# Side-chain swaps in a minibinder against a nucleotidyl transferase domain

The target was a polymerase nucleotidyl transferase domain-containing protein from Prevotellaceae, and the binder was a helical miniprotein of 93 residues.

Target sequence, possibly a single domain: MRTVQDYIAIIRQNSSKITQDFGIKTLRIFGSVSRNEQTEQSDLDVCVETETPNPFLLADLKEFLEGLFKCSVDVVRIHKNMNPFFKSRIERDGIYAIS

Starting binder sequence: MEDELKLELFEHFIKSIKKSENSNDPKIKKHIKEINKALKILEKHPKKLVDFGYQWAVYYFEEIFTEEIRRKIFGDEGVKKFKEILEKIEKMF

This is the structural model for those sequences.
Amino acid sequence: MRTVQDYIAIIRQNSSKITQDFGIKTLRIFGSVSRNEQTEQSDLDVCVETETPNPFLLADLKEFLEGLFKCSVDVVRIHKNMNPFFKSRIERDGIYAIS
Amino acid sequence: MEDELKLELFEHFIKSIKKSENSNDPKIKKHIKEINKALKILEKHPKKLVDFGYQWAVYYFEEIFTEEIRRKIFGDEGVKKFKEILEKIEKMF
């Protein structure tokens, strides 16, 4: 079973592709993996800041990461209008892989 | 299940958009036109429609629509329902 550090290492190995192909400025791991509560069935939850708010780029990133990790991945974009309680949880739990 | 909530949110969004299809408000007409173009693109990805539809619905609801447009398209109860479903999804992370 992967640790958060395992996910970070693999994401960093692919950081040029992730930033350039999907327009990603920053990427944090959050959710159960960031809290070390993951199981073998757990999704990987990532939140991103992007150059443009293009939902197709987010969907493409999700597909790329699912191929890379062979597990379900959820991609969330940070923005000022999101639920402030949810945003605060992401900021509390988030561990930067790309900054 | 996470996919069931994403589908419920997407269906609620599409139902609300369809109810506004003949709106006289030029801002709403513009949004409907843009959303229909996006739906044509989503038709090319049928196996991932739930995730793409969910992301499109959240993007329009939270970032593109003003509060005024949300109320006009969804009504007060429709806005509440959208937020409640989204909050359930967010709690799964």
């Amino acid at each position: 079973m992967r640790t958060v550090q395992d996910y970070i290492a693999i994401i960093r190995q692919n950081s040029s592709k992730i930033t350039q192909d999907f327009g990603i400025k920053t990427l944090r791991i959050f959710g159960s993996v960031s809290r070390n509560e993951q199981t073998e069935q757990s999704d990987l939850d990532v939140c991103v800041e992007t150059e443009t708010p293009n939902p197709f780029l987010l969907a493409d990133l999700k597909e790329f990461l699912e191929g890379l990790f062979k597990c379900s991945v959820d991609v969330v974009r940070i923005h000022k209008n999101m639920n402030p309680f949810f945003k605060s949880r992401i900021e509390r739990d988030g561990i930067y892989a790309i900054s | 299940m996470e996919d069931e909530l994403k589908l419920e949110l997407f269906e609620h969004f599409i139902k609300s958009i369809k109810k506004s299809e003949n709106s006289n408000d030029p801002k709403i007409k513009k949004h409907i036109k843009e959303i229909n173009k996006a739906l044509k693109i989503l038709e090319k990805h049928p196996k991932k429609l739930v995730d793409f539809g969910y992301q499109w619905a959240v993007y329009y609801f939270e970032e593109i629509f003003t509060e005024e447009i949300r109320r006009k398209i969804f009504g007060d109860e429709g806005v509440k329902k959208f937020k409640e479903i989204l909050e359930k999804i967010e709690k799964m992370f």

The site on the target included a helix bearing Pro55, Phe56, Leu58, Ala59 and Lys62, and an acidic cluster of Asp43, Asp45 and Asp74. It extended across Phe30, Val76 and Phe86 and along a polar stretch from Arg77 to Asn83.

No affinity was measured for these designs; all structures and outcomes are computed predictions. Each design made one swap in the incumbent, the best design up to that point, and was ranked against it.

## The polar stretch and its neighbours

The predicted effect of E90Q on binding, judged against the starting design, was neutral. Glu90, in the binder's fifth helix, had packed against target Phe86 and formed a hydrogen bond to Asn83 and a backbone hydrogen bond with Arg89. Glutamine kept only the packing, which suggested that those bonds added little. The starting design remained the incumbent.

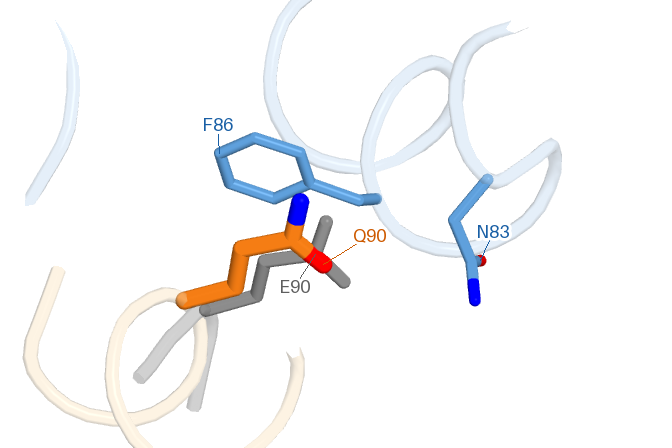
E90Q is shown with the old side chain in gray, the new one in orange, and target Asn83 and Phe86 in blue. Dashes in these pictures mark polar contacts in a single prediction; only those that persist from model to model count as bonds in the text.

After E90M, the computed affinity was about the same. Methionine also kept only the contact with target Phe86, while binder Phe52 exchanged target Phe56 for Leu58, Lys62 and Val75. Position 90 seemed to accept charged, polar and nonpolar side chains alike, and Glu90 stayed.

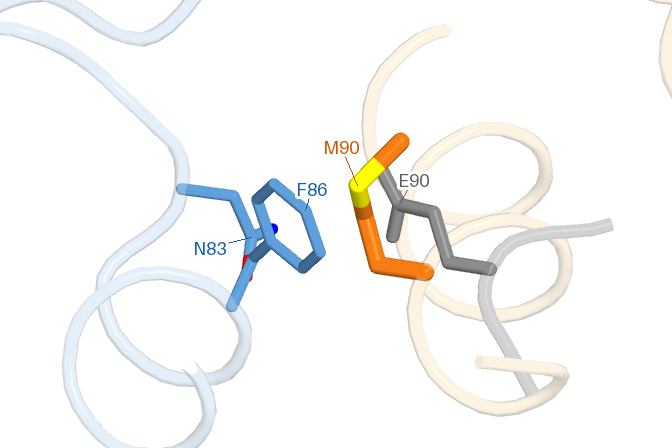
E90M is shown beside target Asn83 and Phe86.

For predicted binding, E63K was very harmful. Glu63, in the binder's third helix, had formed a salt bridge with target Arg77 and rested against His79. The lysine could not be placed reliably. Putting a positive charge beside an arginine probably turned attraction into repulsion, and the swap was dropped.

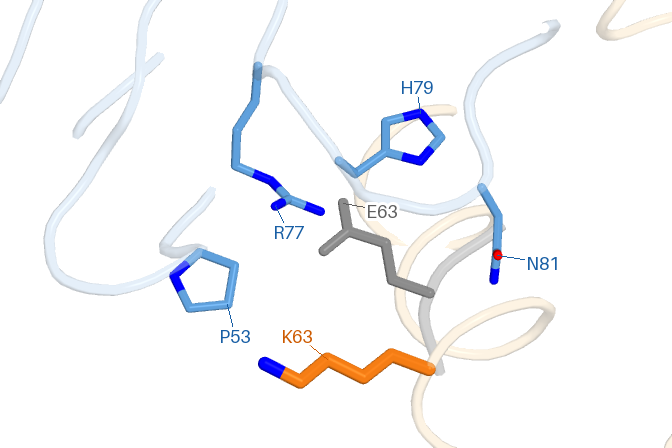
E63K is shown with target Pro53, Arg77, His79 and Asn81.

## The acidic cluster and the nonpolar surfaces

With E2K, modelled binding improved. Glu2, in the binder's first helix, had held a negative charge close to target Asp43 and Asp74. Lysine formed salt bridges with both and with Asp45, so the gain likely came from replacing repulsion with attraction. This design became the incumbent.

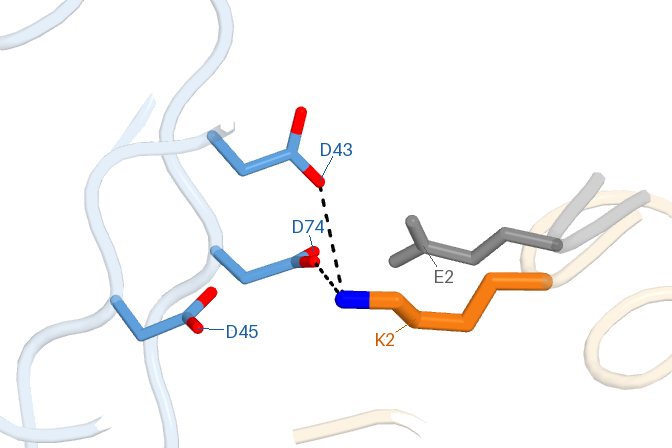
E2K is shown with target Asp43, Asp45 and Asp74.

Binding with F93M was predicted to improve greatly. Like phenylalanine, methionine at the binder's C-terminus lay against target Phe30, Asp45, Asp74, Val76 and Phe86, with a backbone hydrogen bond to Arg89. Elsewhere, binder Lys2 gained packing against target Asp74 and binder Gln55 against target Pro55, although binder Lys6 came near the like charge of target Lys62.

The unchanged partners of residue 93 did not explain so large a gain, but a flexible chain may have fitted among them better than a rigid ring. Met93 was carried forward with Lys2.

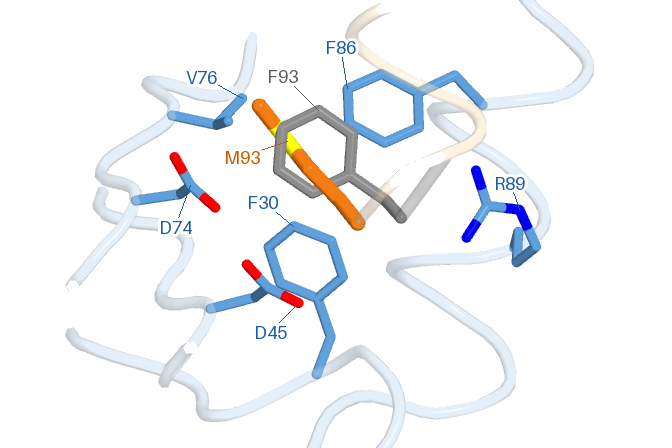
F93M is shown among target Phe30, Asp45, Asp74, Val76, Phe86 and Arg89.

The effect of I41R on computed binding was neutral. Ile41, in the binder's second helix, had touched target Phe56, and so did arginine, whose long side chain can lie along an aromatic ring. The incumbent kept Ile41.

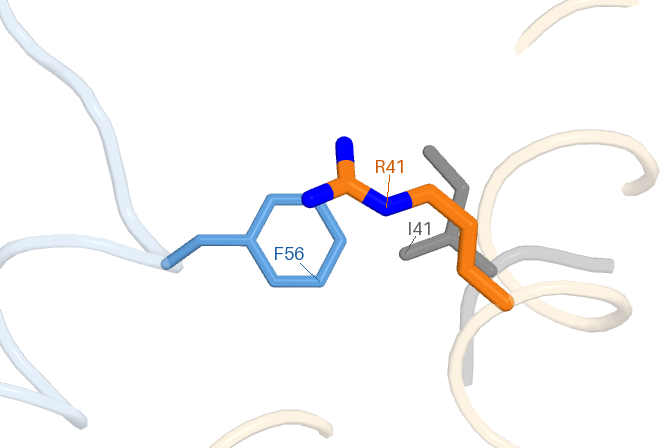
I41R is shown beside target Phe56.

After M93Q, the predicted affinity was lower. Glutamine still met target Phe30, Asp45 and Phe86, but lost Asp74, Val76 and the backbone bond to Arg89. Because glutamine resembles methionine in length and flexibility, the loss suggested that nonpolar character mattered too. Met93 stayed.

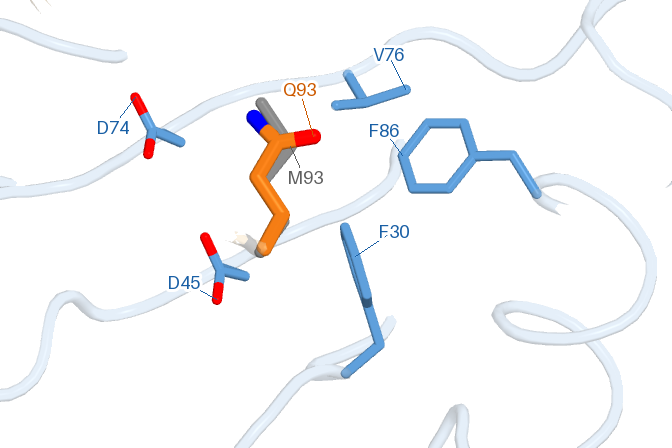
M93Q is shown with target Phe30, Asp45, Asp74, Val76 and Phe86.

For modelled binding, M93Y was harmful. Tyrosine retained methionine's packing partners but lost the backbone bond to target Arg89, and the contacts that binder Lys2, Lys6 and Gln55 had acquired with Met93 disappeared. Both aromatic residues thus ranked below methionine, consistent with a space better suited to a slender chain. The swap was discarded.

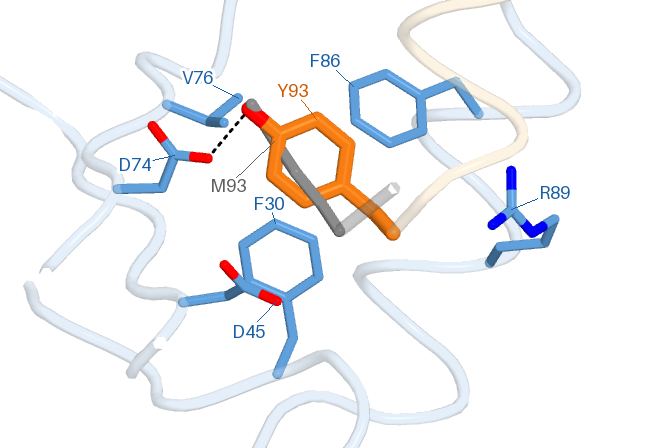
M93Y is shown among target Phe30, Asp45, Asp74, Val76, Phe86 and Arg89.

With I41V, predicted binding held steady. The shorter valine lost target Phe56 and made no other lasting contact with the target. Together with the arginine result, this implied that binder position 41 contributed little. Ile41 was retained.

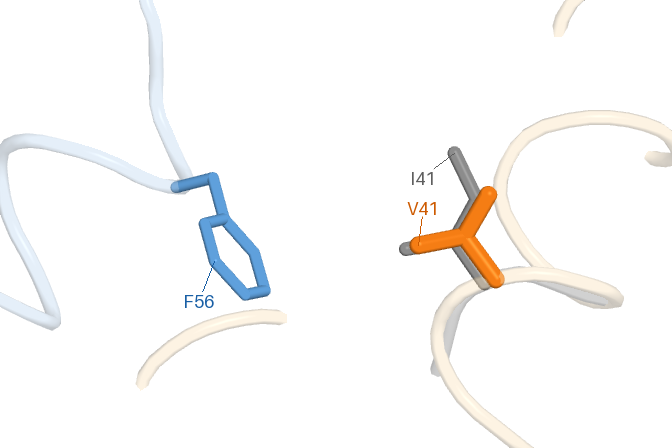
I41V is shown beside target Phe56.

Binding with K91Y was computed to be about the same. Both lysine and tyrosine, in the binder's fifth helix, only grazed target Arg89. A new hydrogen bond from binder Glu87 to target Asn83 brought no evident benefit, and the incumbent stood.

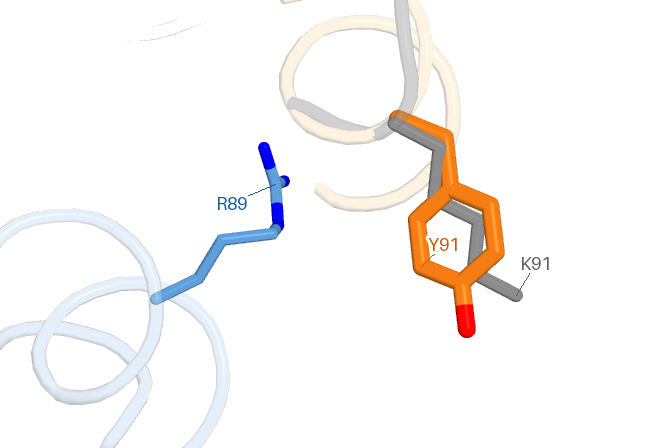
K91Y is shown near target Arg89.

## Along the binder's third helix

The predicted effect of D51E on binding was an improvement. In the incumbent, binder Asp51 had both packed against target Lys62 and formed a salt bridge with it. Glutamate, one methylene longer, lost the bridge but packed against both Lys62 and Ala59. The extra reach may have outweighed the lost pairing, and Glu51 joined the incumbent.

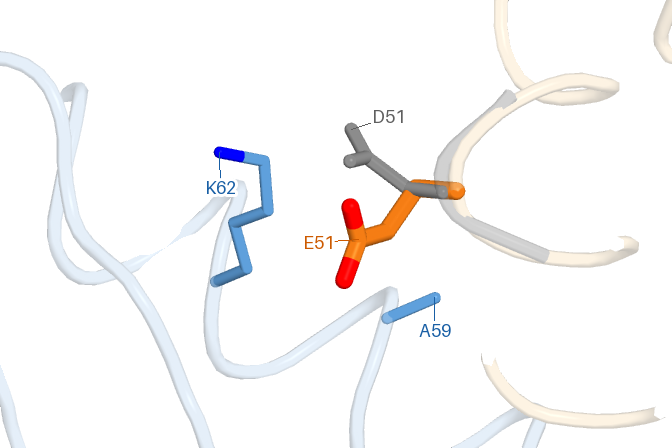
D51E is shown with target Ala59 and Lys62.

After E51Y, the modelled affinity was lower. Tyrosine touched the same target residues, Ala59 and Lys62, so the contacts did not explain the drop. The ring may have been too bulky, or a negative charge near that lysine may have helped even without a salt bridge. Glu51 stayed.

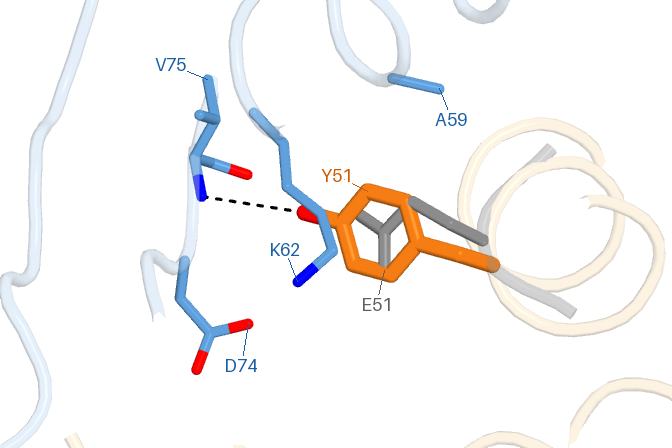
E51Y is shown with target Ala59, Lys62, Asp74 and Val75.

For computed binding, Y59L was inconsequential. Leucine covered target Pro53 and Pro55 as tyrosine had, although binder Trp56 lost touch with target Phe56. An aliphatic side chain apparently served these prolines about as well as an aromatic one. The incumbent kept Tyr59.

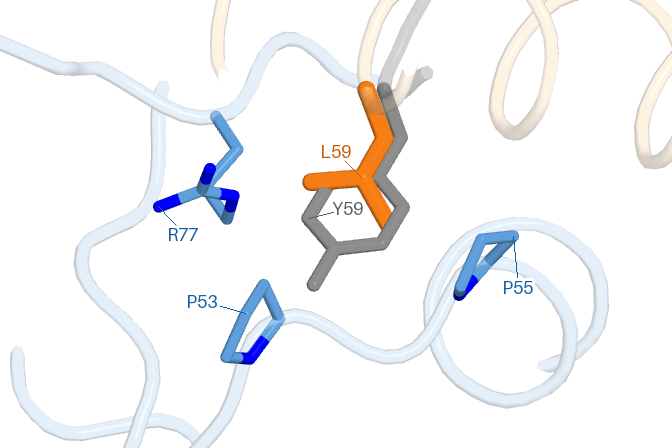
Y59L is shown with target Pro53, Pro55 and Arg77.

With F52V, predicted binding improved. Binder Phe52 had lain against target Phe56, Ala59 and Asp60, whereas valine sat against Pro55 and Phe56. Binder His45 and Lys48 now reached target Phe56, while binder Trp56 left it. The salt bridge from binder Lys48 to target Glu63 was also lost, as was the contact of binder Tyr59 with target Pro55.

The smaller nonpolar residue may have let the helices settle together more comfortably. Val52 was carried forward.

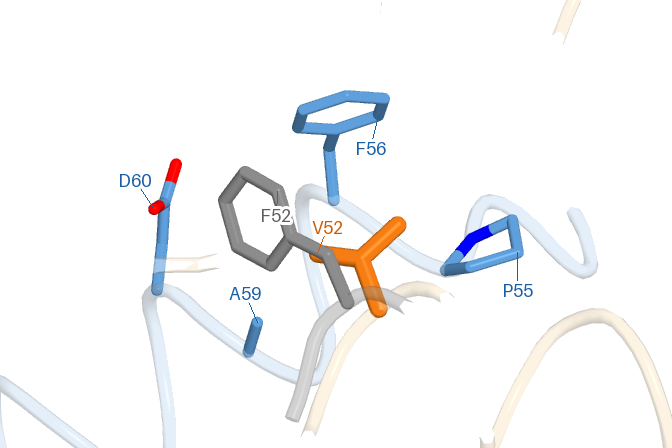
F52V is shown with target Pro55, Phe56, Ala59 and Asp60.

Binding with Q55R held, according to the prediction. Arginine preserved glutamine's contact with target Leu58 and its hydrogen bond to the backbone of Val75, but lost Pro55. Binder Glu62 also lost its backbone hydrogen bond with target Asn81. The added charge offered no apparent net advantage, and Gln55 stayed.

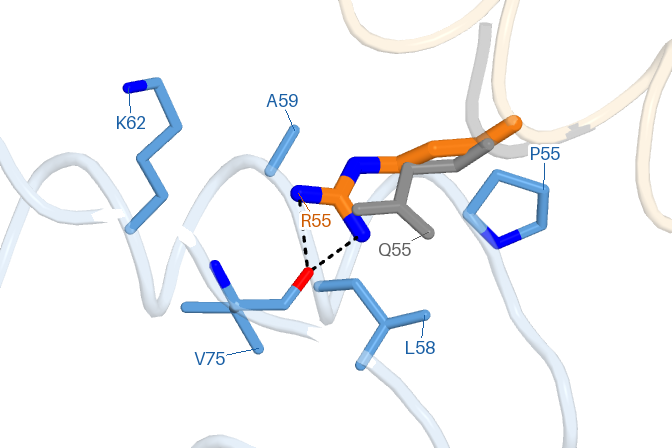
Q55R is shown with target Pro55, Leu58, Ala59, Lys62 and Val75.

The effect of E63H on modelled binding was a reduction. Histidine only brushed target Arg77 and Asn81, giving up glutamate's salt bridge to Arg77 and its packing against His79. Binder Glu87 gained a hydrogen bond to target Asn83, while binder Lys48 lost target Phe56. As with lysine, the result pointed to a need for an acid at binder position 63, and glutamate was kept.

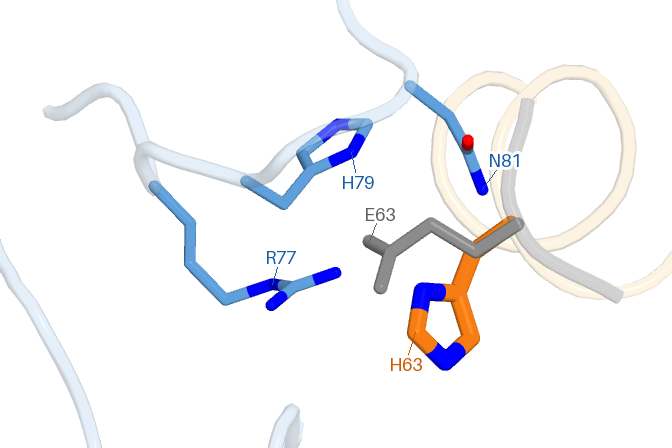
E63H is shown with target Arg77, His79 and Asn81.

## The whole interface

The best design overall carried E2K/D51E/F52V/F93M. It was predicted to bind far better than the starting design, and its interface was modelled with confidence.

Final binder sequence: MKDELKLELFEHFIKSIKKSENSNDPKIKKHIKEINKALKILEKHPKKLVEVGYQWAVYYFEEIFTEEIRRKIFGDEGVKKFKEILEKIEKMM

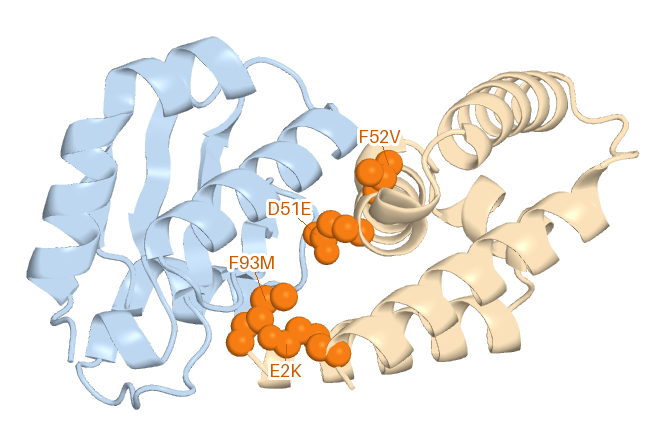
The final complex is shown with the target in pale blue, the binder in pale orange and the E2K/D51E/F52V/F93M side chains as orange spheres.

The predictions favored complementary charges, with binder Lys2 facing the target's acidic cluster and binder Glu63 paired with target Arg77. They also favored side chains of suitable size and shape: a flexible, nonpolar methionine at binder position 93 among target Phe30, Val76 and Phe86, a compact valine at 52 against target Pro55 and Phe56, and a glutamate at 51 long enough to reach target Ala59 as well as Lys62.

Binder positions 41, 55, 59, 90 and 91 tolerated the swaps tried without predicted gain. The choices to avoid in the binder, by these predictions, were glutamate at 2, lysine or histidine at 63, aspartate or tyrosine at 51, bulky phenylalanine at 52, and an aromatic ring or polar glutamine at 93.